Case Study: Substitutions in a Helical Minibinder Against a SinR-like Protein

The target is a SinR-like protein from Gammaproteobacteria, shown here as a sequence that may be only one domain of it.

Target sequence: MKVYQISFDLRQQRSYQALFKLLQSYANWARPLESCWVIVTNKSTGEVRDDLAKVVDADDGLLVARLWGEAAWQKLNGDAANHMTDWLKQYLNQPV

Starting binder, a minibinder of 67 residues: SEERRLERTLRVLERIEARLNREMAALLAEGDPDENRLLDDVRDDQAAVMNKQYQVRRRLRRVRAAQ

Structure prediction before any mutation:
């Protein structure tokens, strides 16, 4: 299983419901920040990018970056009960 | 004001999102394969709420920038 950070700039006044539906279709996912998703999949970086490109406009920005074990974070969405931190720790380690 | 109305709308959407997240968690905890249609329905509602949040936040940024 591979862990990806997904970031995008949505630049059009339109519905992006198909984008959010696709992001939720991955077997595991979280949205730690308003502009940031983390997904878990066996798909390659290019396959994930190509799938997401189909549900955004040509002028929208899209970044797919694989995460490799280490990450640091603070003050994430839904973090009042450490739920997001607990989810991220299943896949990532914060260094000291 | 339009800003205050949009802020109230966003708070309503946050409450709906929280309810949908609890519904999803309950359905997943049951683990019943016959619940697949209900899972799909809740996921559709989640995506619709996320899209409405995006539209409201986009409008709110424009309203604030015009002040």
């Amino acid at each position: 299983m591979k862990v990806y950070q997904i970031s995008f700039d949505l630049r059009q006044q339109r519905s992006y419901q198909a984008l959010f539906k696709l992001l939720q279709s991955y077997a595991n996912w979280a949205r730690p920040l308003e502009s940031c998703w983390v997904i878990v999949t066996n798909k390659s970086t290019g396959e994930v990018r190509d799938d997401l490109a189909k549900v955004v406009d040509a002028d929208d920005g899209l970044l797919v970056a694989r995460l490799w074990g280490e990450a640091a974070w603070q003050k994430l969405n839904g973090d009042a009960a450490n739920h997001m931190t607990d989810w991220l720790k299943q896949y990532l380690n914060q260094p000291v | 004001s339009e800003e205050r109305r949009l802020e109230r709308t966003l708070r309503v959407l946050e409450r709906i999102e929280a309810r949908l997240n609890r519904e999803m968690a309950a359905l997943l905890a049951e683990g019943d394969p016959d619940e697949n249609r209900l899972l799909d329905d809740v996921r559709d509602d989640q995506a619709a709420v996320m899209n409405k949040q995006y539209q409201v936040r986009r409008r709110l940024r424009r309203v604030r920038a015009a002040q």

All structures and binding effects described here were computed, not measured.

Trial 1. Asn51→Tyr + Arg57→Tyr + Arg58→Glu, all on the binder's second helix. Predicted affinity: a decline from the incumbent, here the starting design, which was retained. Asn51 had hydrogen-bonded to target Ser15 and the backbone of Tyr16, Arg57 had formed a salt bridge with target Glu34, and Arg58 had rested on target Gln13. The variant had no reliably modelled position, so its own contacts are unknown. One plausible factor is that Tyr57, being uncharged, could not pair with Glu34.

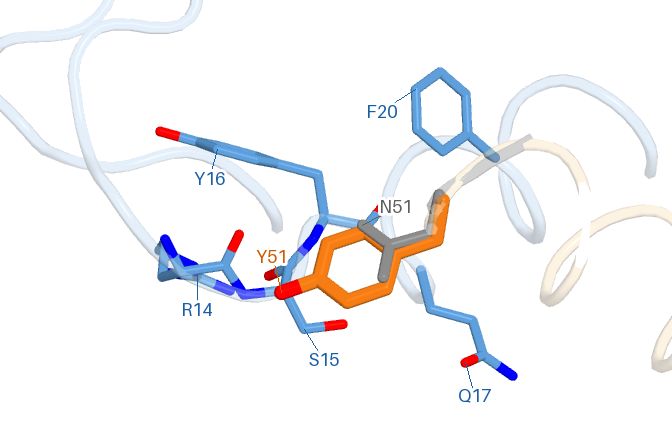
Asn51→Tyr near target Ser15, Tyr16 and Phe20, with the old side chain gray, the new one orange, target residues blue, and the variant laid onto the earlier design's pose. Here and below, any dashes link polar atoms that lie close in one sampled model; the text follows the consensus of the predictions, so the two can differ.

Trial 2. Met50→Gln + Arg61→Tyr, both on helix 2. The pair was predicted to make the binder less potent than the incumbent, which stayed in place. Met50 had sat against target Phe20, Trp29 and Trp37, an aromatic patch spanning a helix and two strands; Arg61 had only grazed Glu34. The new contacts could not be modelled with confidence. Glutamine's polar side chain was probably a poor match for those aromatic rings, though Arg61→Tyr may have contributed.

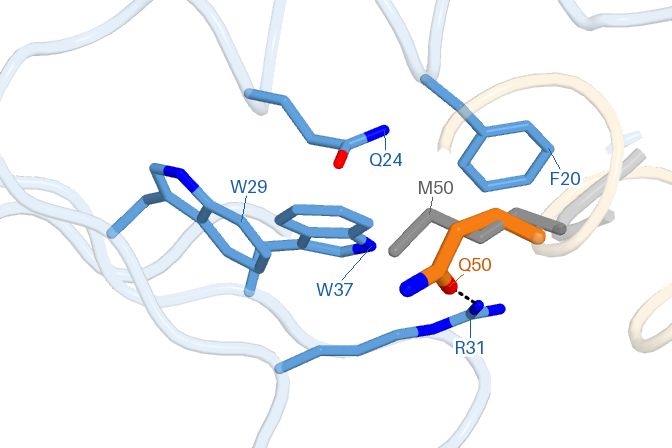
Met50→Gln beside target Phe20, Trp29 and Trp37.

Trial 3. Arg43→Pro, a single substitution near the start of helix 2. Binding outlook: likely negative by prediction, and the incumbent stood. The backbone of Arg43 had hydrogen-bonded to target Gln24, at the far end of the target's helix. No dependable placement emerged for the proline variant. Because proline fits poorly inside a helix, it may have disturbed both the local backbone and that hydrogen bond.

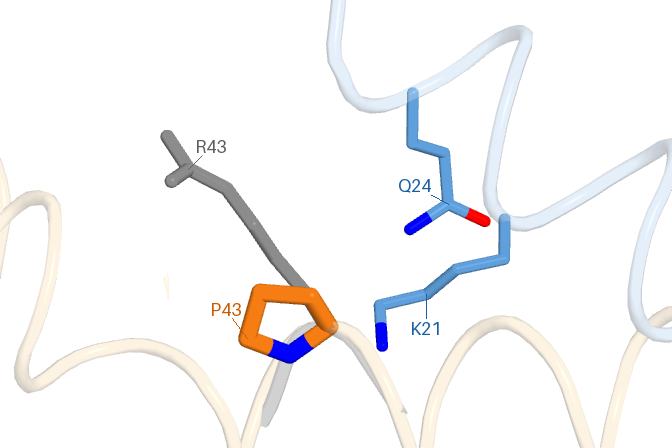
Arg43→Pro near target Lys21 and Gln24, with the variant laid onto the earlier design's pose.

Trial 4. Gln53→Ser + Arg57→Lys, both on helix 2. This version was predicted to be a comparable hit to the incumbent, and it was not carried forward. Lys57 kept both the packing and the salt bridge with target Glu34 that Arg57 had made. Gln53 had merely brushed target Arg31, and Ser53 made no lasting contact. The likeliest reading is that either positive side chain can satisfy Glu34.

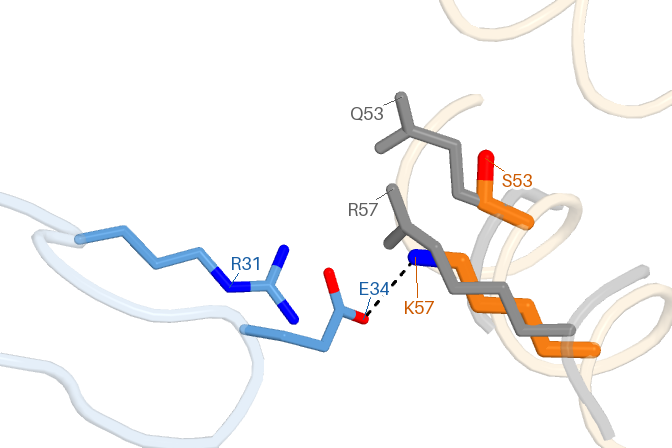
Arg57→Lys and Gln53→Ser near target Arg31 and Glu34.

Trial 5. Ala47→Asn + Tyr54→His + Arg61→Ile, spread along helix 2. Predicted affinity: a decline from the incumbent, which was kept. Ala47 had nestled against target Phe20 and Lys21. Tyr54 had packed on Leu10, Tyr16 and Phe20 while hydrogen-bonding to the backbone of Leu10 and Gln12. The model offered no secure view of the replacements. Asparagine may have brought unwelcome bulk and polarity to Phe20, but the three effects cannot be separated.

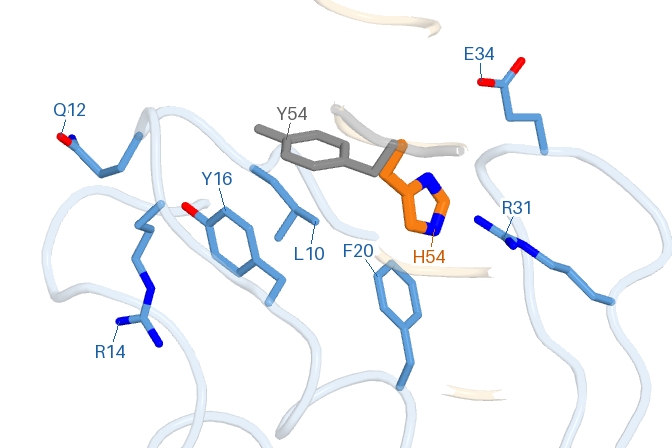
Tyr54→His among target Leu10, Gln12 and Tyr16, with the variant laid onto the earlier design's pose.

Trial 6. Ala47→Tyr + Ala48→Val + Met50→Val, clustered on helix 2. The trio was predicted to leave the binder less potent than the incumbent, which remained. Ala47 had lain close to Phe20 and Lys21, Ala48 had just reached Gln17, and Met50 had covered Phe20, Trp29 and Trp37. The variant's interface was not resolved. A large tyrosine in place of a small alanine probably crowded the target's helix, although no single substitution can be blamed.

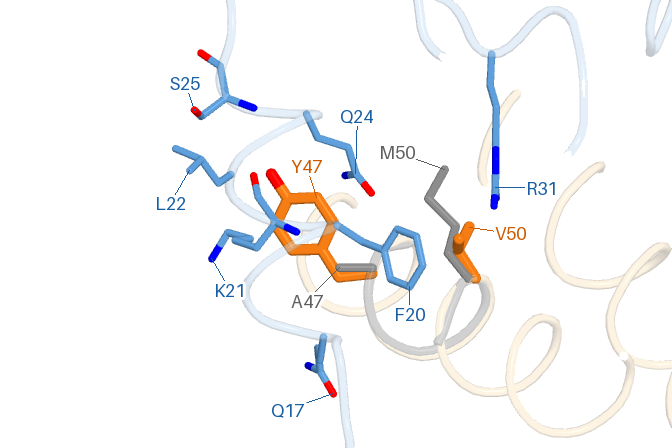
Ala47→Tyr and Met50→Val near target Phe20, Lys21 and Arg31, with the variant laid onto the earlier design's pose.

Trial 7. Met50→Leu + Tyr54→Val + Arg62→Ser, again on helix 2. Binding outlook: likely negative, as predicted against the incumbent, which held its place. Met50 had contacted Phe20 and both tryptophans, Tyr54 had bridged Leu10, Tyr16 and Phe20, and Arg62 had touched Gln13 only lightly. No replacement contacts could be trusted. Valine may have been too small to fill the space left by Tyr54, but the trial does not isolate it.

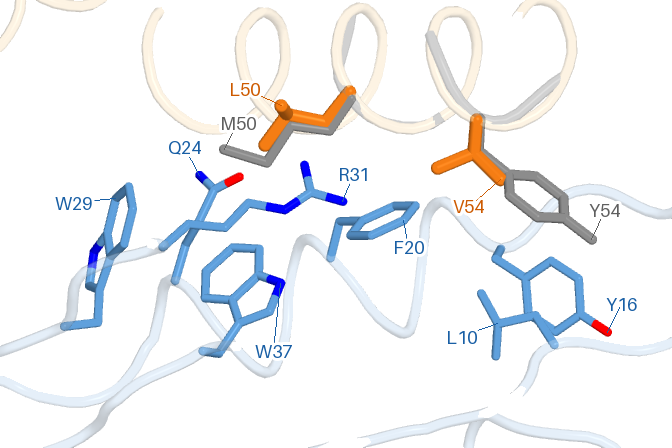
Tyr54→Val and Met50→Leu near target Leu10, Tyr16, Phe20 and Trp37, with the variant laid onto the earlier design's pose.

Trial 8. Arg43→Leu + Ala48→Gln, both on helix 2. The result was predicted to be a weaker hit than the incumbent, which was retained. Arg43's backbone had bonded to Gln24, something leucine could in principle preserve, and Ala48 had only skimmed Gln17. With the new pose uncertain, the contacts do not fully explain the loss. Extra bulk at position 48 is one possible cause.

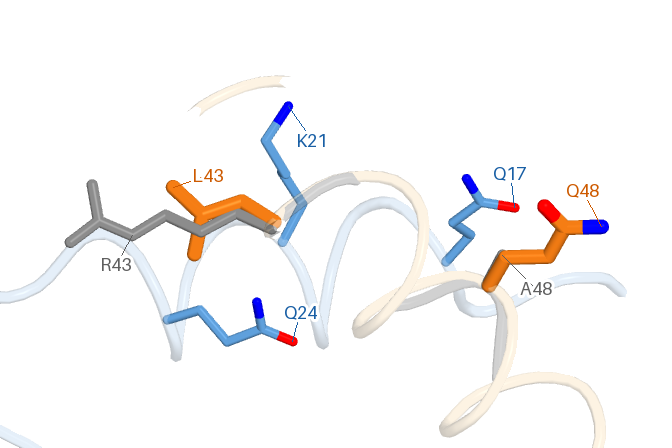
Arg43→Leu and Ala48→Gln near target Gln17, Lys21 and Gln24, with the variant laid onto the earlier design's pose.

Trial 9. Gln46→Tyr + Arg58→Tyr, towards opposite ends of the helix 2 interface. Predicted affinity: an improvement over the incumbent, so both substitutions were carried forward. Gln46 had scarcely met Gln24, whereas Tyr46 packed on Trp29. Tyr58 covered Gln12 and Gln13, where Arg58 had reached only Gln13. Elsewhere, binder Glu17 gained a salt bridge with target Arg31, Met24 reached Trp29 and Arg43 packed on Gln24, while Met50 lost Trp29 and Trp37. Added aromatic surface probably helped, but the two tyrosines were not tested apart.

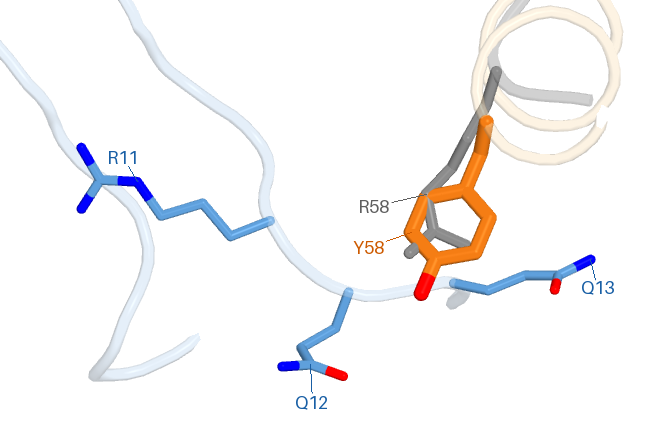
Arg58→Tyr beside target Arg11, Gln12 and Gln13.

Trial 10. Arg43→Tyr + Asn51→Met, both on helix 2. The pair was predicted to render the binder less potent than the incumbent from trial 9, which was kept. Arg43 had held Gln24 through its backbone and by packing. Asn51 had bonded to Ser15 and to the backbone of Tyr16, while also touching Gln17 and Phe20. The altered interface was too uncertain to read. Methionine's lack of a polar group to replace asparagine's hydrogen bonds is a reasonable, unproven explanation.

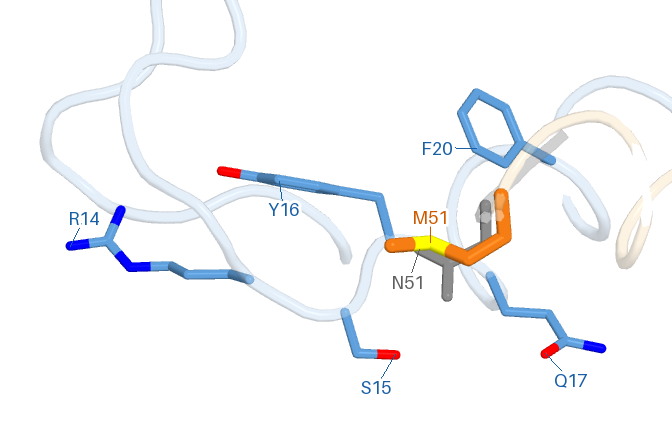
Asn51→Met near target Ser15, Tyr16, Gln17 and Phe20.

Trial 11. Ala47→Gly + Ala48→Leu + Gln55→Glu, all on helix 2. Binding outlook: likely negative by prediction, and the incumbent was unchanged. Ala47 had packed on Phe20 and Lys21, Ala48 had lain at the edge of Gln17, and Gln55 had hydrogen-bonded to Gln13 and the backbone of Arg14. None of the new contacts was securely modelled. Glycine tends to loosen helices, which may have mattered here, but the effects remain entangled.

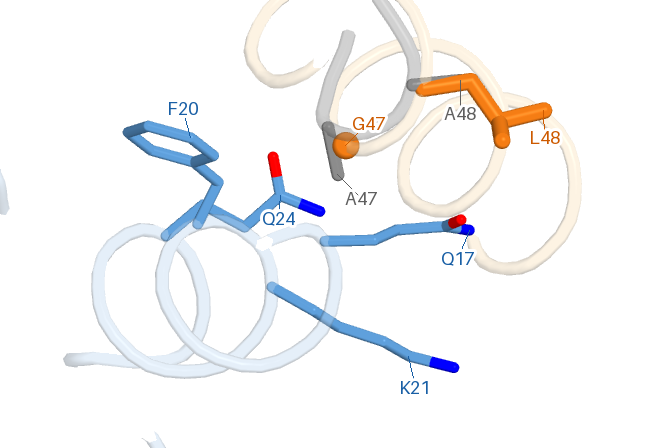
Ala47→Gly and Ala48→Leu near target Gln17, Phe20 and Lys21.

Trial 12. Tyr46→Trp + Ala47→Arg, neighbours on helix 2. The variant was predicted to be a far weaker hit than the incumbent, which remained. Tyr46 had packed on Trp29, and Ala47 on Phe20 and Lys21. Neither replacement had a position worth interpreting. Arginine is both bulky and positively charged, so it was probably unwelcome beside Lys21; how much the tryptophan added is unknown.

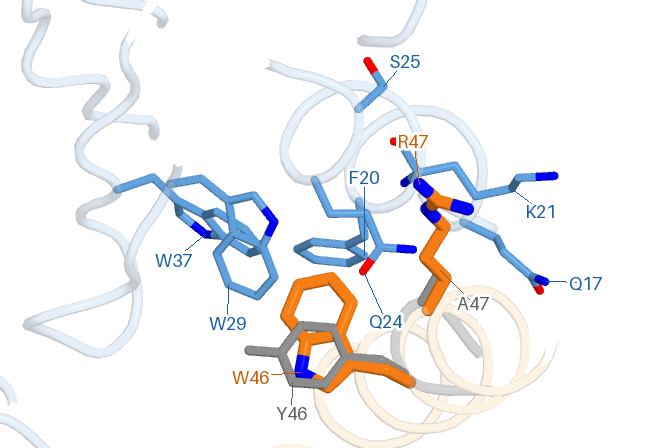
Tyr46→Trp and Ala47→Arg near target Phe20, Lys21 and Trp29, with the variant laid onto the earlier design's pose.

Trial 13. Asp44→Gly + Tyr46→Leu + Ala47→Thr, at the start of the helix 2 interface. Predicted affinity: a decline from the incumbent, which was retained. Asp44 had formed a salt bridge with target Lys21, Tyr46 had covered Trp29, and Ala47 had fitted against Phe20 and Lys21. The model gave no firm replacement contacts. Losing the negative charge opposite Lys21 is one likely contributor among three changes.

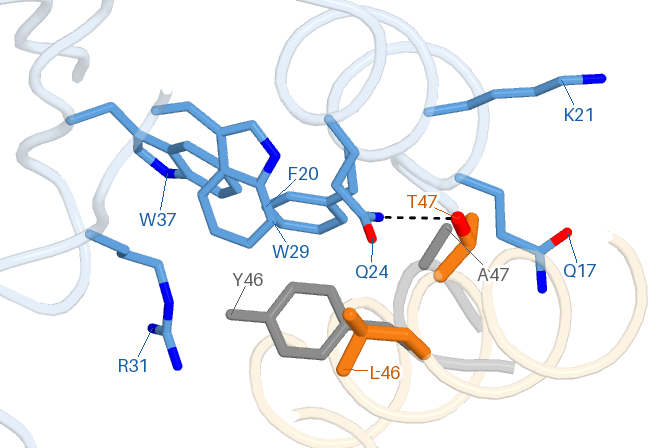
Ala47→Thr and Tyr46→Leu near target Phe20, Lys21, Trp29 and Trp37.

Trial 14. Tyr54→Leu + Tyr58→Arg, both on helix 2. The pair was predicted to leave the binder about as potent as the incumbent, and it was not carried forward. Leu54 kept Tyr16 but lost Leu10 and the hydrogen bond to the backbone of Gln12. Arg58 exchanged packing on Gln12 and Gln13 for hydrogen bonds to the backbone of Leu10 and Gln12. Tyr46 gained Gln24 and Arg61 a salt bridge with Glu34, while Asn51 lost its bond to Ser15 and Gln55 its bond to the backbone of Arg14. These gains and losses may simply have offset one another.

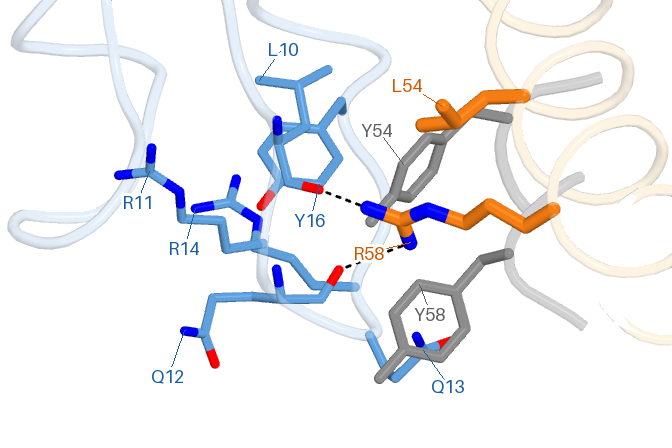
Tyr54→Leu and Tyr58→Arg near target Leu10, Gln12, Gln13 and Tyr16.

Trial 15. Met24→Arg, a single substitution on the binder's first helix. Binding outlook: likely positive, with a large predicted gain over the incumbent, so Arg24 was carried forward. Both Met24 and Arg24 packed on target Trp29, and the only other change was that Tyr46 now also packed on Gln24. Arginine's positive charge may suit the tryptophan ring, but such modest contact changes do not account for the size of the gain.

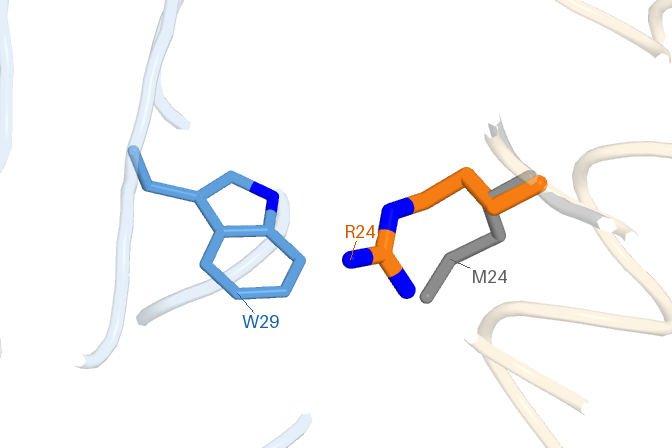
Met24→Arg beside target Trp29.

Trial 16. Asn51→Asp + Tyr54→His, one helical turn apart on helix 2. This version was predicted to be a stronger hit than the incumbent, and both substitutions were carried forward. Asp51 kept the packing on Ser15, Gln17 and Phe20 and the bond to the backbone of Tyr16, and added a hydrogen bond to Ser15. His54 still packed on Leu10 and Tyr16 and bonded to the backbone of Gln12, but gave up the bond to the backbone of Leu10. Asp51's added polar contact offers a plausible reason, though the pair was not separated.

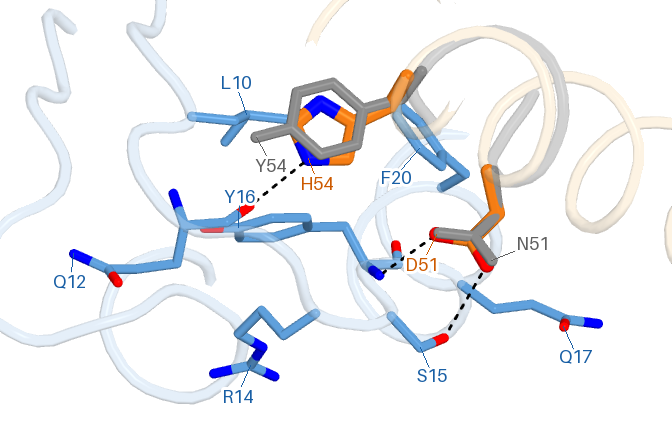
Asn51→Asp and Tyr54→His near target Leu10, Gln12, Ser15 and Tyr16.

Trial 17. Glu30→Ser + Met50→Leu + Arg59→Gln, the first on helix 1 and the others on helix 2. Predicted affinity: an improvement over the incumbent, so all three were carried forward. Leu50 kept Met50's contacts with Phe20 and Arg31 and added Trp37. Position 30 had no lasting contact before or after, and Gln59 only grazed Gln13. Leucine's nonpolar fit against Trp37 may have helped, but the shares of the other two are unknown.

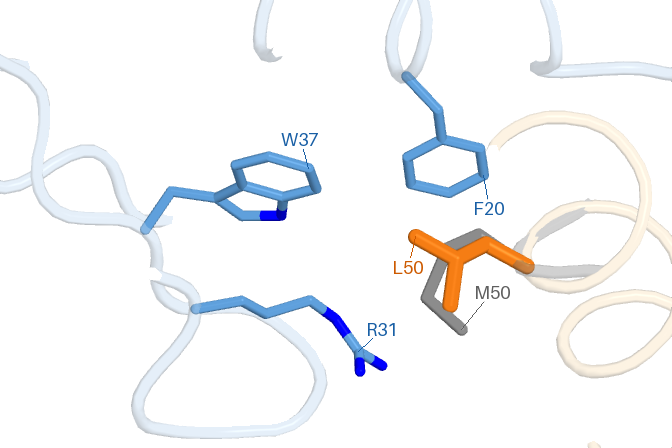
Met50→Leu near target Phe20, Arg31 and Trp37.

The design that emerged from trial 17 was the best overall, with predicted binding far stronger than that of the starting binder.

Final binder: SEERRLERTLRVLERIEARLNRERAALLASGDPDENRLLDDVRDDYAAVLDKQHQVRYQLRRVRAAQ

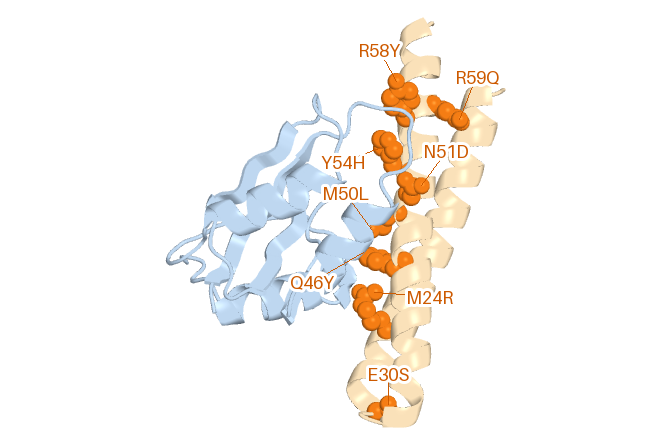
The whole final complex, with the target pale blue, the binder pale orange, and side chains that differ from the start shown as orange spheres.

What this target wants from a binder

The predictions favor a second helix laid along target residues Leu10 to Gln24, supported by the first helix at Trp29 and Arg31. Position 24 has the clearest lesson: arginine alone brought a large predicted gain over methionine. Position 46 appears to want tyrosine against Trp29; tryptophan and leucine fared worse, though always in company. Position 50 suits a nonpolar side chain facing Phe20 and Trp37. Leucine appeared in both a losing and a winning combination, so its setting matters.

Position 51 needs a compact polar residue for Ser15 and the backbone of Tyr16, with aspartate favored over asparagine only as part of a pair. Position 54 tolerates histidine, tyrosine or leucine in suitable company, while valine appeared only in a losing set. Position 57 should stay positive for Glu34, and position 58 accepts tyrosine or arginine. Acidic residues at 17 and 44 can pair with Arg31 and Lys21.

Small alanines at 47 and 48 are best left alone: every replacement there accompanied a predicted loss, though never as a lone change. Proline at 43 should be avoided, as should added positive charge near Lys21 and polar groups against the aromatic patch, the last two being inferences from combined substitutions.